# Exploring substitutions in a nanobody against ADP-ribose pyrophosphatase

The target, ADP-ribose pyrophosphatase: MTLRIKPRAASSAIVRNGDRLLLVRRINPPSKDMFAFPGGRAEEGETPDETALRELHEETGIIARRPQLFATYDLPTRDAKGVLTSHYFLSVFTVETDADPLVTVGDDAADAGWYTLAEIRLLPAPESVVECAERLLA

The starting nanobody: QVQLVQSGGGLVQAGGSLRLSCAASVRNFSYYVMGWYRQAPGKQRELVADILNETHANYADSGKGRFTISRDNAKNTVYLQMNRLKPEDTAVYYCHAGFLFGDLPDAWGQGTQVTVSS

The predicted pose of the binder on its target:
């Protein structure tokens, strides 16, 4: 009997300030100098919304509230024989902040910045990030 | 799901060329940052190149000017064109796929040997 690998949870947070979204730039390989929303893996016992808020705070210092589910990604990974070797389920939330939230970037995070849709289309960002930005800002 | 199957590689004389290919079994291939890494005996695995799209690619200094990464999203395939090969390029080369959200799991190909003789 082969036990199914249970999906492990991950979350990210989209912070909007006017016509801009918060993105972080990675400083180390893999994906050096590429941009994404803040996010990461769930800790034991966390719900997806708790993960999104915690990761946002750890990476950017922002304390946010009222997470609302915006998108999900189902990410199974298989070896060359087709056997499931890991499985993550990513939940992406929009969140609310006070006006003009202060950003403080941690040691292992790259730069964080506020970008308009026009800027995001020009950044080295994955298509999933650009699509989310278009849904929110277009 | 991500499954990576590599092809190409082999033995070549210094100055020669090889093209590595990696086919991905994945939904939404365009969401992934694709890359090539290599590992020589006794050394750590190192980035050779990665690519987000046709206008955004990064190259390690060791292959800059000689190696070109490209991707064909219609075929879910990433390529590494290696020209003017040197014995120092001898290594096992690995295809890599990453979904860009921090610590999420990476997918790796099985590896292919490239051996450059003098």
């Amino acid at each position: 009997m082969t036990l199914r690998i249970k999906p492990r949870a991950a979350s990210s947070a989209i912070v909007r300030n006017g016509d801009r979204l918060l993105l972080v730039r990675r400083i180390n390989p893999p994906s050096k100098d590429m941009f994404a929303f803040p996010g990461g893996r769930a800790e034991e016992g966390e719900t997806p919304d708790e993960t999104a808020l915690r990761e946002l705070h750890e990476e950017t210092g922002i304390i946010a509230r009222r997470p609302q589910l915006f998108a999900t990604y189902d990410l199974p990974t298989r070896d060359a024989k087709g056997v499931l070797t890991s499985h993550y389920f990513l939940s992406v939330f929009t969140v609310e902040t006070d006006a003009d939230p202060l950003v403080t970037v941690g040691d292992d995070a790259a730069d964080a910045g506020w970008y308009t849709l026009a800027e995001i289309r020009l950044l080295p960002a994955p298509e999933s990030v650009v699509e989310c930005a278009e849904r929110l800002l277009a | 799901q991500v499954q990576l199957v590599q092809s190409g590689g082999g033995l070549v004389q210094a100055g020669g060329s090889l093209r590595l290919s990696c086919a991905a079994s994945v939904r939404n291939f365009s969401y992934y940052v694709m890359g090539w890494y290599r590992q020589a005996p006794g050394k750590q695995r190192e980035l050779v190149a990665d690519i987000l799209n046709e206008t955004h690619a990064n190259y390690a200094d060791s292959g800059k000017g000689r190696f070109t990464i490209s991707r064909d999203n219609a075929k879910n395939t990433v390529y590494l064109q290696m020209n003017r090969l040197k014995p120092e390029d001898t290594a096992v080369y690995y295809c890599h796929a990453g979904f860009l959200f921090g610590d999420l799991p990476d997918a790796w190909g099985q590896g292919t040997q490239v051996t450059v003789s003098s």

All structures and outcomes here come from a prediction model, so real binding may differ. Residues are numbered sequentially along each chain, not by an antibody scheme.

The site spans several strands of the target, a helix carrying Glu127 and Glu131, and loops around Pro30 and Pro124. Of the nanobody's three binding loops, CDR1 meets the helix, CDR2 lies against Met34 and the Pro124 loop, and CDR3 reaches across the strands. Each candidate is made from the current lead and compared with it, beginning with the starting nanobody.

## Ser30→Leu

Ser30, in the nanobody's CDR1, forms a hydrogen bond with target Glu127. Replacing it with leucine is expected to reduce affinity sharply, so the current lead stays.

No reliable pose emerges for this candidate. Leucine has no hydroxyl to offer, and it probably puts nonpolar bulk beside a charged group that needs water or a polar partner.

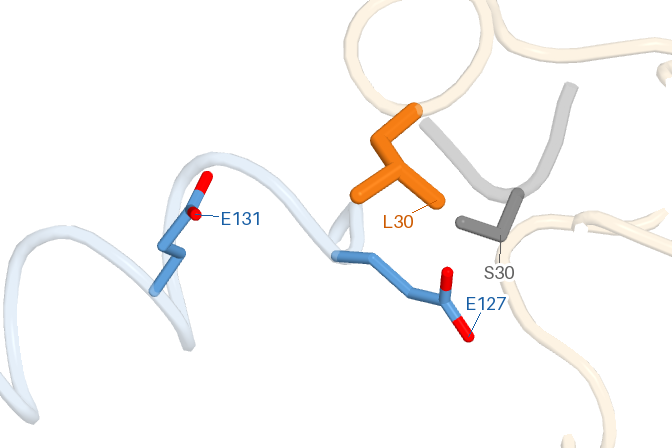
Ser30→Leu, with the old side chain in gray, the new one in orange, and target Glu127 and Glu131 in blue. Dashes in these pictures mark polar contacts in a single prediction; only those that persist from model to model count as bonds in the text.

## Ser30→Ala

Alanine removes the same hydrogen bond to target Glu127 without adding bulk. This is expected to hurt, though less than leucine, and serine is kept.

Ala30 only grazes Glu127. CDR3 gains contacts with target Gly39, Gly40 and Arg41, but they do not make up the difference. Together, the two candidates suggest that both the hydroxyl and the small size matter.

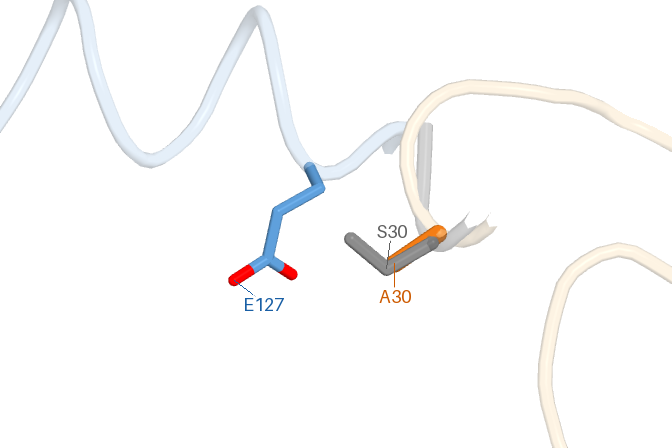
Ser30→Ala beside target Glu127.

## Leu52→Met

In CDR2, Leu52 rests on a nonpolar patch formed by target Met34, Pro124, Ala125 and Pro126. Methionine here is expected to hurt badly and is not adopted.

The model cannot place this candidate with confidence. Since methionine is also hydrophobic, the patch may depend on the shorter, branched shape of leucine.

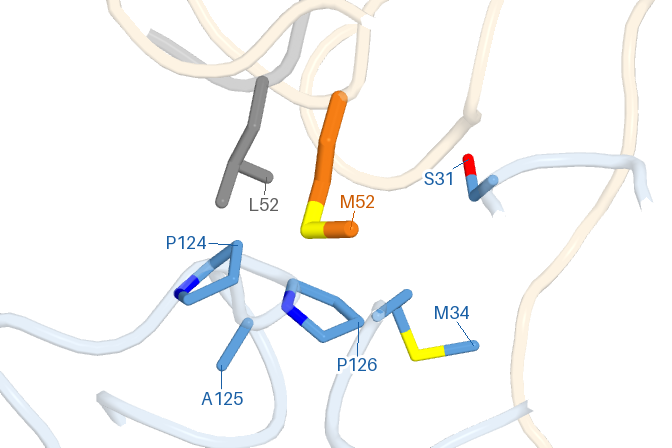
Leu52→Met with target Ser31, Met34 and Pro124 to Pro126.

## Leu52→Glu

Glutamate brings a negative charge to where Leu52 meets target Met34 and the Pro124 loop. The substitution is expected to reduce affinity greatly, and leucine remains.

The resulting pose is too uncertain to read. A likely cost is stripping water from a carboxylate against a surface that offers no opposite charge.

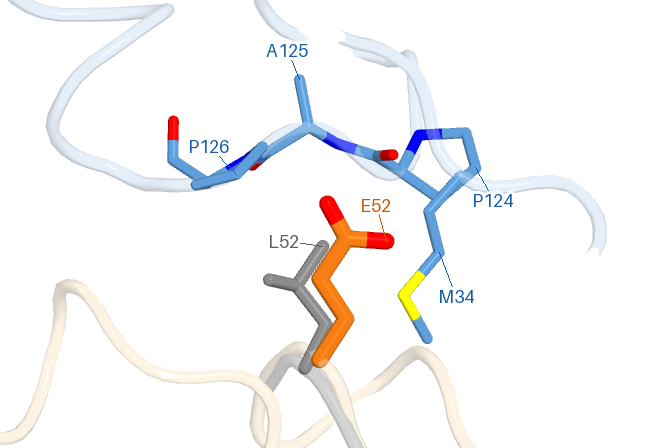
Leu52→Glu, overlaid on the earlier pose, with target Met34 and Pro124 to Pro126.

## Asp103→Lys

Asp103 of CDR3 hydrogen-bonds through its backbone to target Arg41. Reversing its charge with lysine is expected to hurt severely, so the candidate is dropped.

There is no dependable pose. Lysine could in principle keep the backbone bond, which points to the side chain, plausibly through repulsion from the positive Arg41.

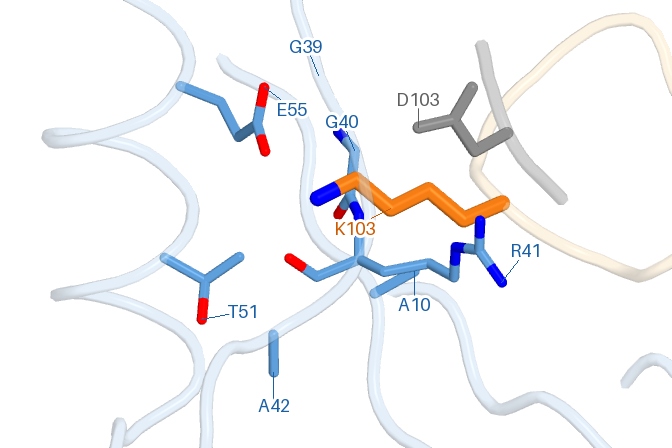
Asp103→Lys, overlaid on the earlier pose, with target residues including Gly40, Arg41 and Glu55.

## Leu52→Phe

This candidate puts an aromatic ring where the nanobody's Leu52 touches target Met34 and Pro124 to Pro126. It is expected to reduce affinity, by less than methionine or glutamate, and is set aside.

Its contacts cannot be trusted. The flat ring may suit the patch's nonpolar character while fitting its contours less well than leucine.

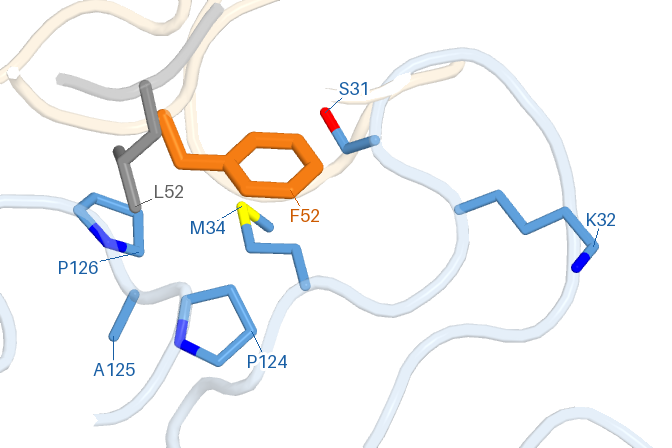
Leu52→Phe with target Ser31, Lys32, Met34 and Pro124 to Pro126.

## Asp50→Leu

Asp50, in CDR2, makes a hydrogen bond to the backbone of target Ser31. A leucine in its place is expected to reduce affinity steeply, and aspartate stays.

No convincing complex is predicted. The two side chains are roughly similar in shape, so the likely problem is leaving a target backbone group without its polar partner.

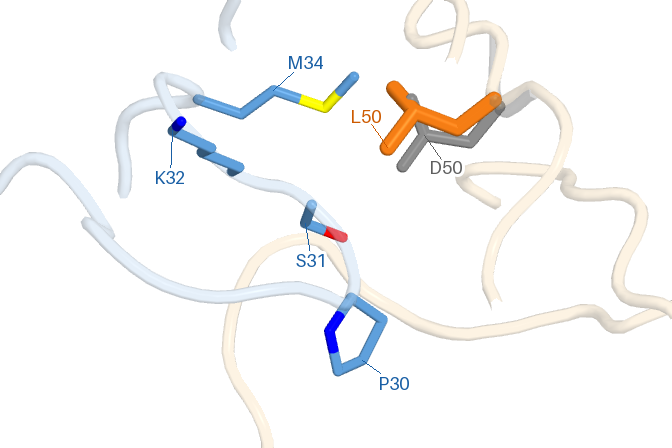
Asp50→Leu, overlaid on the earlier pose, with target Pro30, Ser31, Lys32 and Met34.

## Leu52→Tyr

Tyrosine offers a ring with a hydroxyl to the target's Met34 and proline patch, which Leu52 covers. It is expected to hurt considerably, leaving the current lead unchanged.

The placement is again uncertain. Tyrosine fares worse than phenylalanine, perhaps because it adds a hard-to-bury polar group to an already awkward ring. All four replacements are consistent with a need for compact, branched, nonpolar packing.

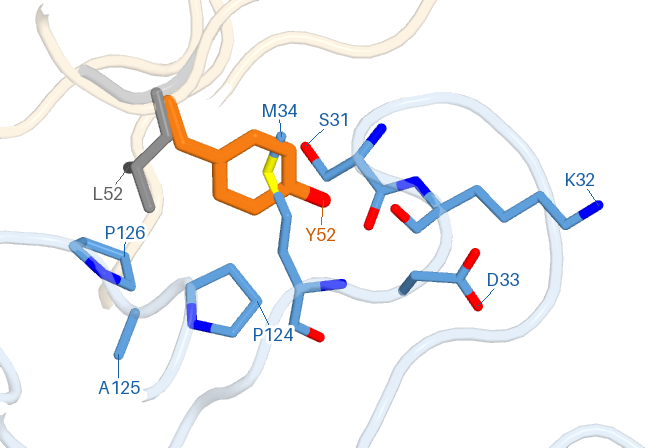
Leu52→Tyr, overlaid on the earlier pose, with target Ser31 to Met34 and Pro124 to Pro126.

## Tyr31→Arg

Tyr31 of CDR1 lies against target Tyr73, Glu127, Ser128 and Glu131, and hydrogen-bonds to Glu131. Arginine is expected to reduce affinity by a wide margin, so tyrosine is retained.

The model settles on no clear pose. A positive charge looks attractive beside two glutamates, but it apparently cannot replace a rigid ring that packs while holding a hydroxyl in position.

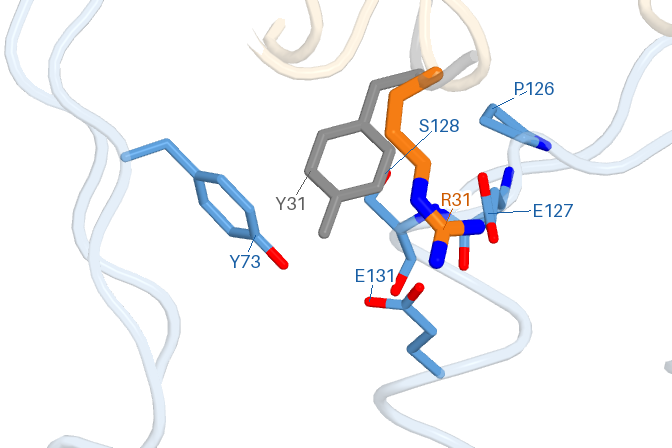
Tyr31→Arg, overlaid on the earlier pose, with target residues including Tyr73, Glu127 and Glu131.

## Tyr32→Asp

The next CDR1 residue, Tyr32, only brushes target Leu75. Changing it to aspartate is expected to hurt a great deal, and the substitution is discarded.

No reliable pose is found, and the faint original contact does not explain the loss. The ring might support the nanobody's own loops, or the new charge might be unwelcome near target Glu127.

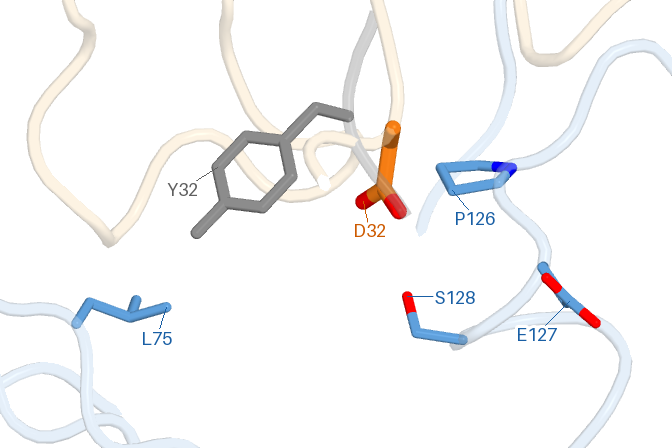
Tyr32→Asp, overlaid on the earlier pose, with target Leu75 and Pro126 to Ser128.

## Pro105→Val

In CDR3, Pro105 sits against target Ser86 and Tyr88. Valine is expected to enhance affinity, and this candidate becomes the current lead.

Val105 contacts target Leu75, and its neighbor Leu104 reaches target Ala10. Meanwhile, the nanobody's Leu100 loses target Met34 and Ala36, and its Phe101 loses target Ser12. Removing proline's backbone constraint may let the loop resettle, though these mixed changes give no clear reason for the gain.

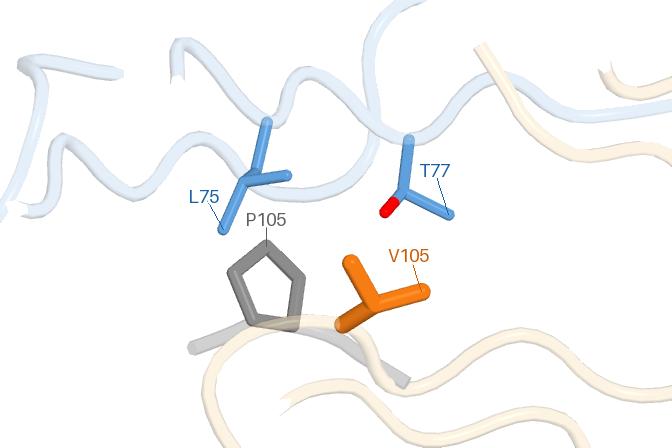
Pro105→Val near target Leu75 and Thr77, with the earlier nanobody overlaid on the new pose.

## Ala107→Leu

Ala107, at the end of CDR3, makes only glancing contact with target Thr77. Enlarging it to leucine is expected to help, so the current lead now carries Pro105→Val + Ala107→Leu.

Leu107 itself just skims target Thr77 and Tyr88, but the nanobody shifts on the target. Its Gln3 gains a hydrogen bond to target Thr85, its His56 gains one to the backbone of target Leu122, and its Leu100 meets target Gly40. Its Gln1 no longer rests on target Arg78. The benefit probably owes more to this repositioning than to leucine's own contacts.

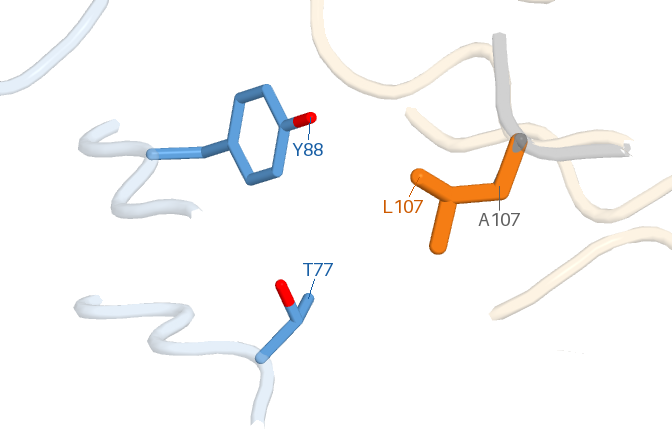
Ala107→Leu near target Thr77 and Tyr88, with the earlier nanobody overlaid on the new pose.

## Arg27→Lys

Arg27 in CDR1 is scarcely in contact with target Pro76. Lysine, which keeps the positive charge, is expected to leave affinity about the same and is not carried forward.

Lys27 lies against Pro76, with a hydrogen bond between their backbones, and the nanobody's Val26 meets target Thr77. These added contacts bring no clear advantage, suggesting that either basic residue serves here.

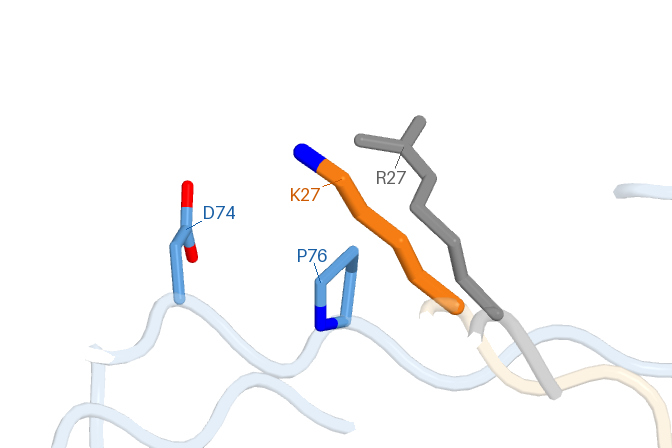
Arg27→Lys with target Asp74 and Pro76.

## Val105→Pro

In the current lead, Val105 of CDR3 leans on target Tyr88. Returning it to proline, with Leu107 still present, is expected to enhance affinity, and this candidate takes over as the current lead.

Pro105 also touches Tyr88. Elsewhere, the nanobody's Arg27 forms a salt bridge with target Asp74, while framework Val5 and Ser25 meet target Ala80 and Arg78, respectively. Its Gln3, Phe99 and Leu100 give up contacts with target Thr85, Ser128 and Gly40.

Valine is favored alongside Ala107, but proline alongside Leu107. Proline's rigidity may become useful once leucine has shifted the pose, which shows why an earlier choice can be worth retesting.

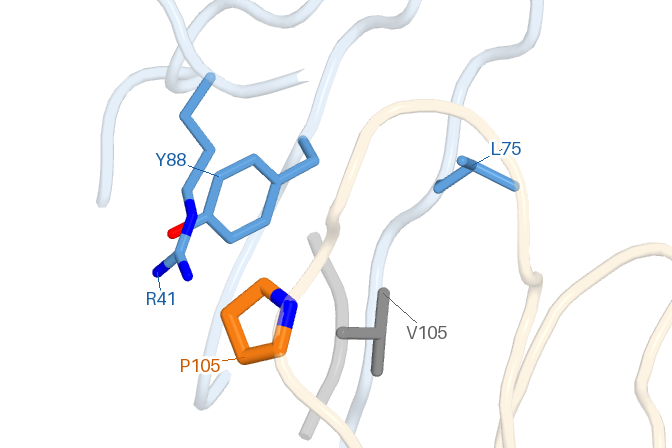
Val105→Pro with target Arg41, Leu75 and Tyr88.

## Gly102→Gln

Gly102 of CDR3 uses its backbone to hydrogen-bond with target Ser12 and the backbone of target Arg41. Giving it a glutamine side chain is expected to hurt substantially, so glycine stays.

Gln102 makes neither bond and only grazes target Pro30. The pose moves, and Val5 and Ser25 lose their hold on target Ala80 and Arg78, although CDR1 and CDR2 pick up other contacts. Having no side chain probably lets glycine approach the strands more closely than glutamine can.

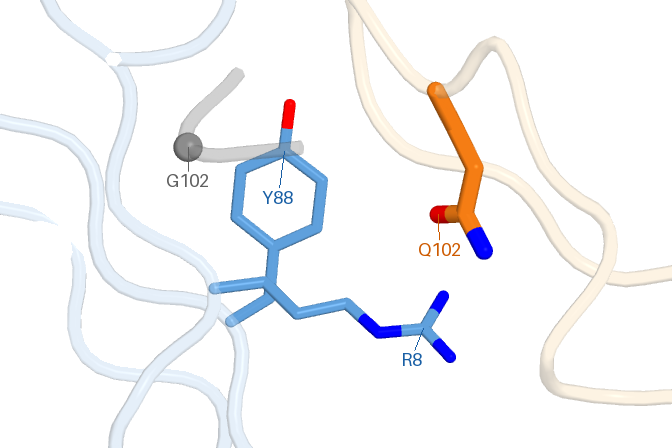
Gly102→Gln near target Arg8 and Tyr88, with the earlier nanobody overlaid on the new pose.

## The resulting design: Ala107→Leu

The best design overall: QVQLVQSGGGLVQAGGSLRLSCAASVRNFSYYVMGWYRQAPGKQRELVADILNETHANYADSGKGRFTISRDNAKNTVYLQMNRLKPEDTAVYYCHAGFLFGDLPDLWGQGTQVTVSS

Because position 105 returns to proline, only Ala107→Leu separates it from the start. That one substitution is expected to enhance affinity greatly. In the confidently predicted interface, Leu107 rests against target Thr77.

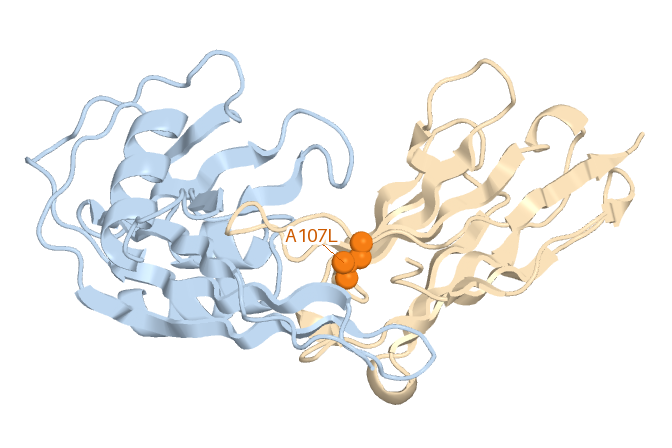
The final complex, with the target in pale blue, the nanobody in pale orange and the Ala107→Leu side chain as orange spheres.

## What this target wants from a binder

In CDR1, the predictions favor small, polar Ser30 and aromatic Tyr31 as hydrogen-bond partners for the target's acidic helix, with Tyr32 retained beside them. Position 27 accepts arginine or lysine in the one setting tested. In CDR2, they favor polar Asp50 and branched, nonpolar Leu52 against the target's Met34 and proline patch.

In CDR3, they favor glycine at 102, an acidic residue at 103 for a salt bridge with target Arg41, and leucine at 107 paired with proline at 105. The nanobody's Phe99, Leu100, Phe101 and Leu104 supply broad hydrophobic packing in the model, though no candidate tests them.

The predictions argue against losing the hydroxyl at 30, putting charged residues at 31 or 32, making 50 hydrophobic, changing the shape or polarity of 52, adding bulk at 102, and placing a positive charge at 103.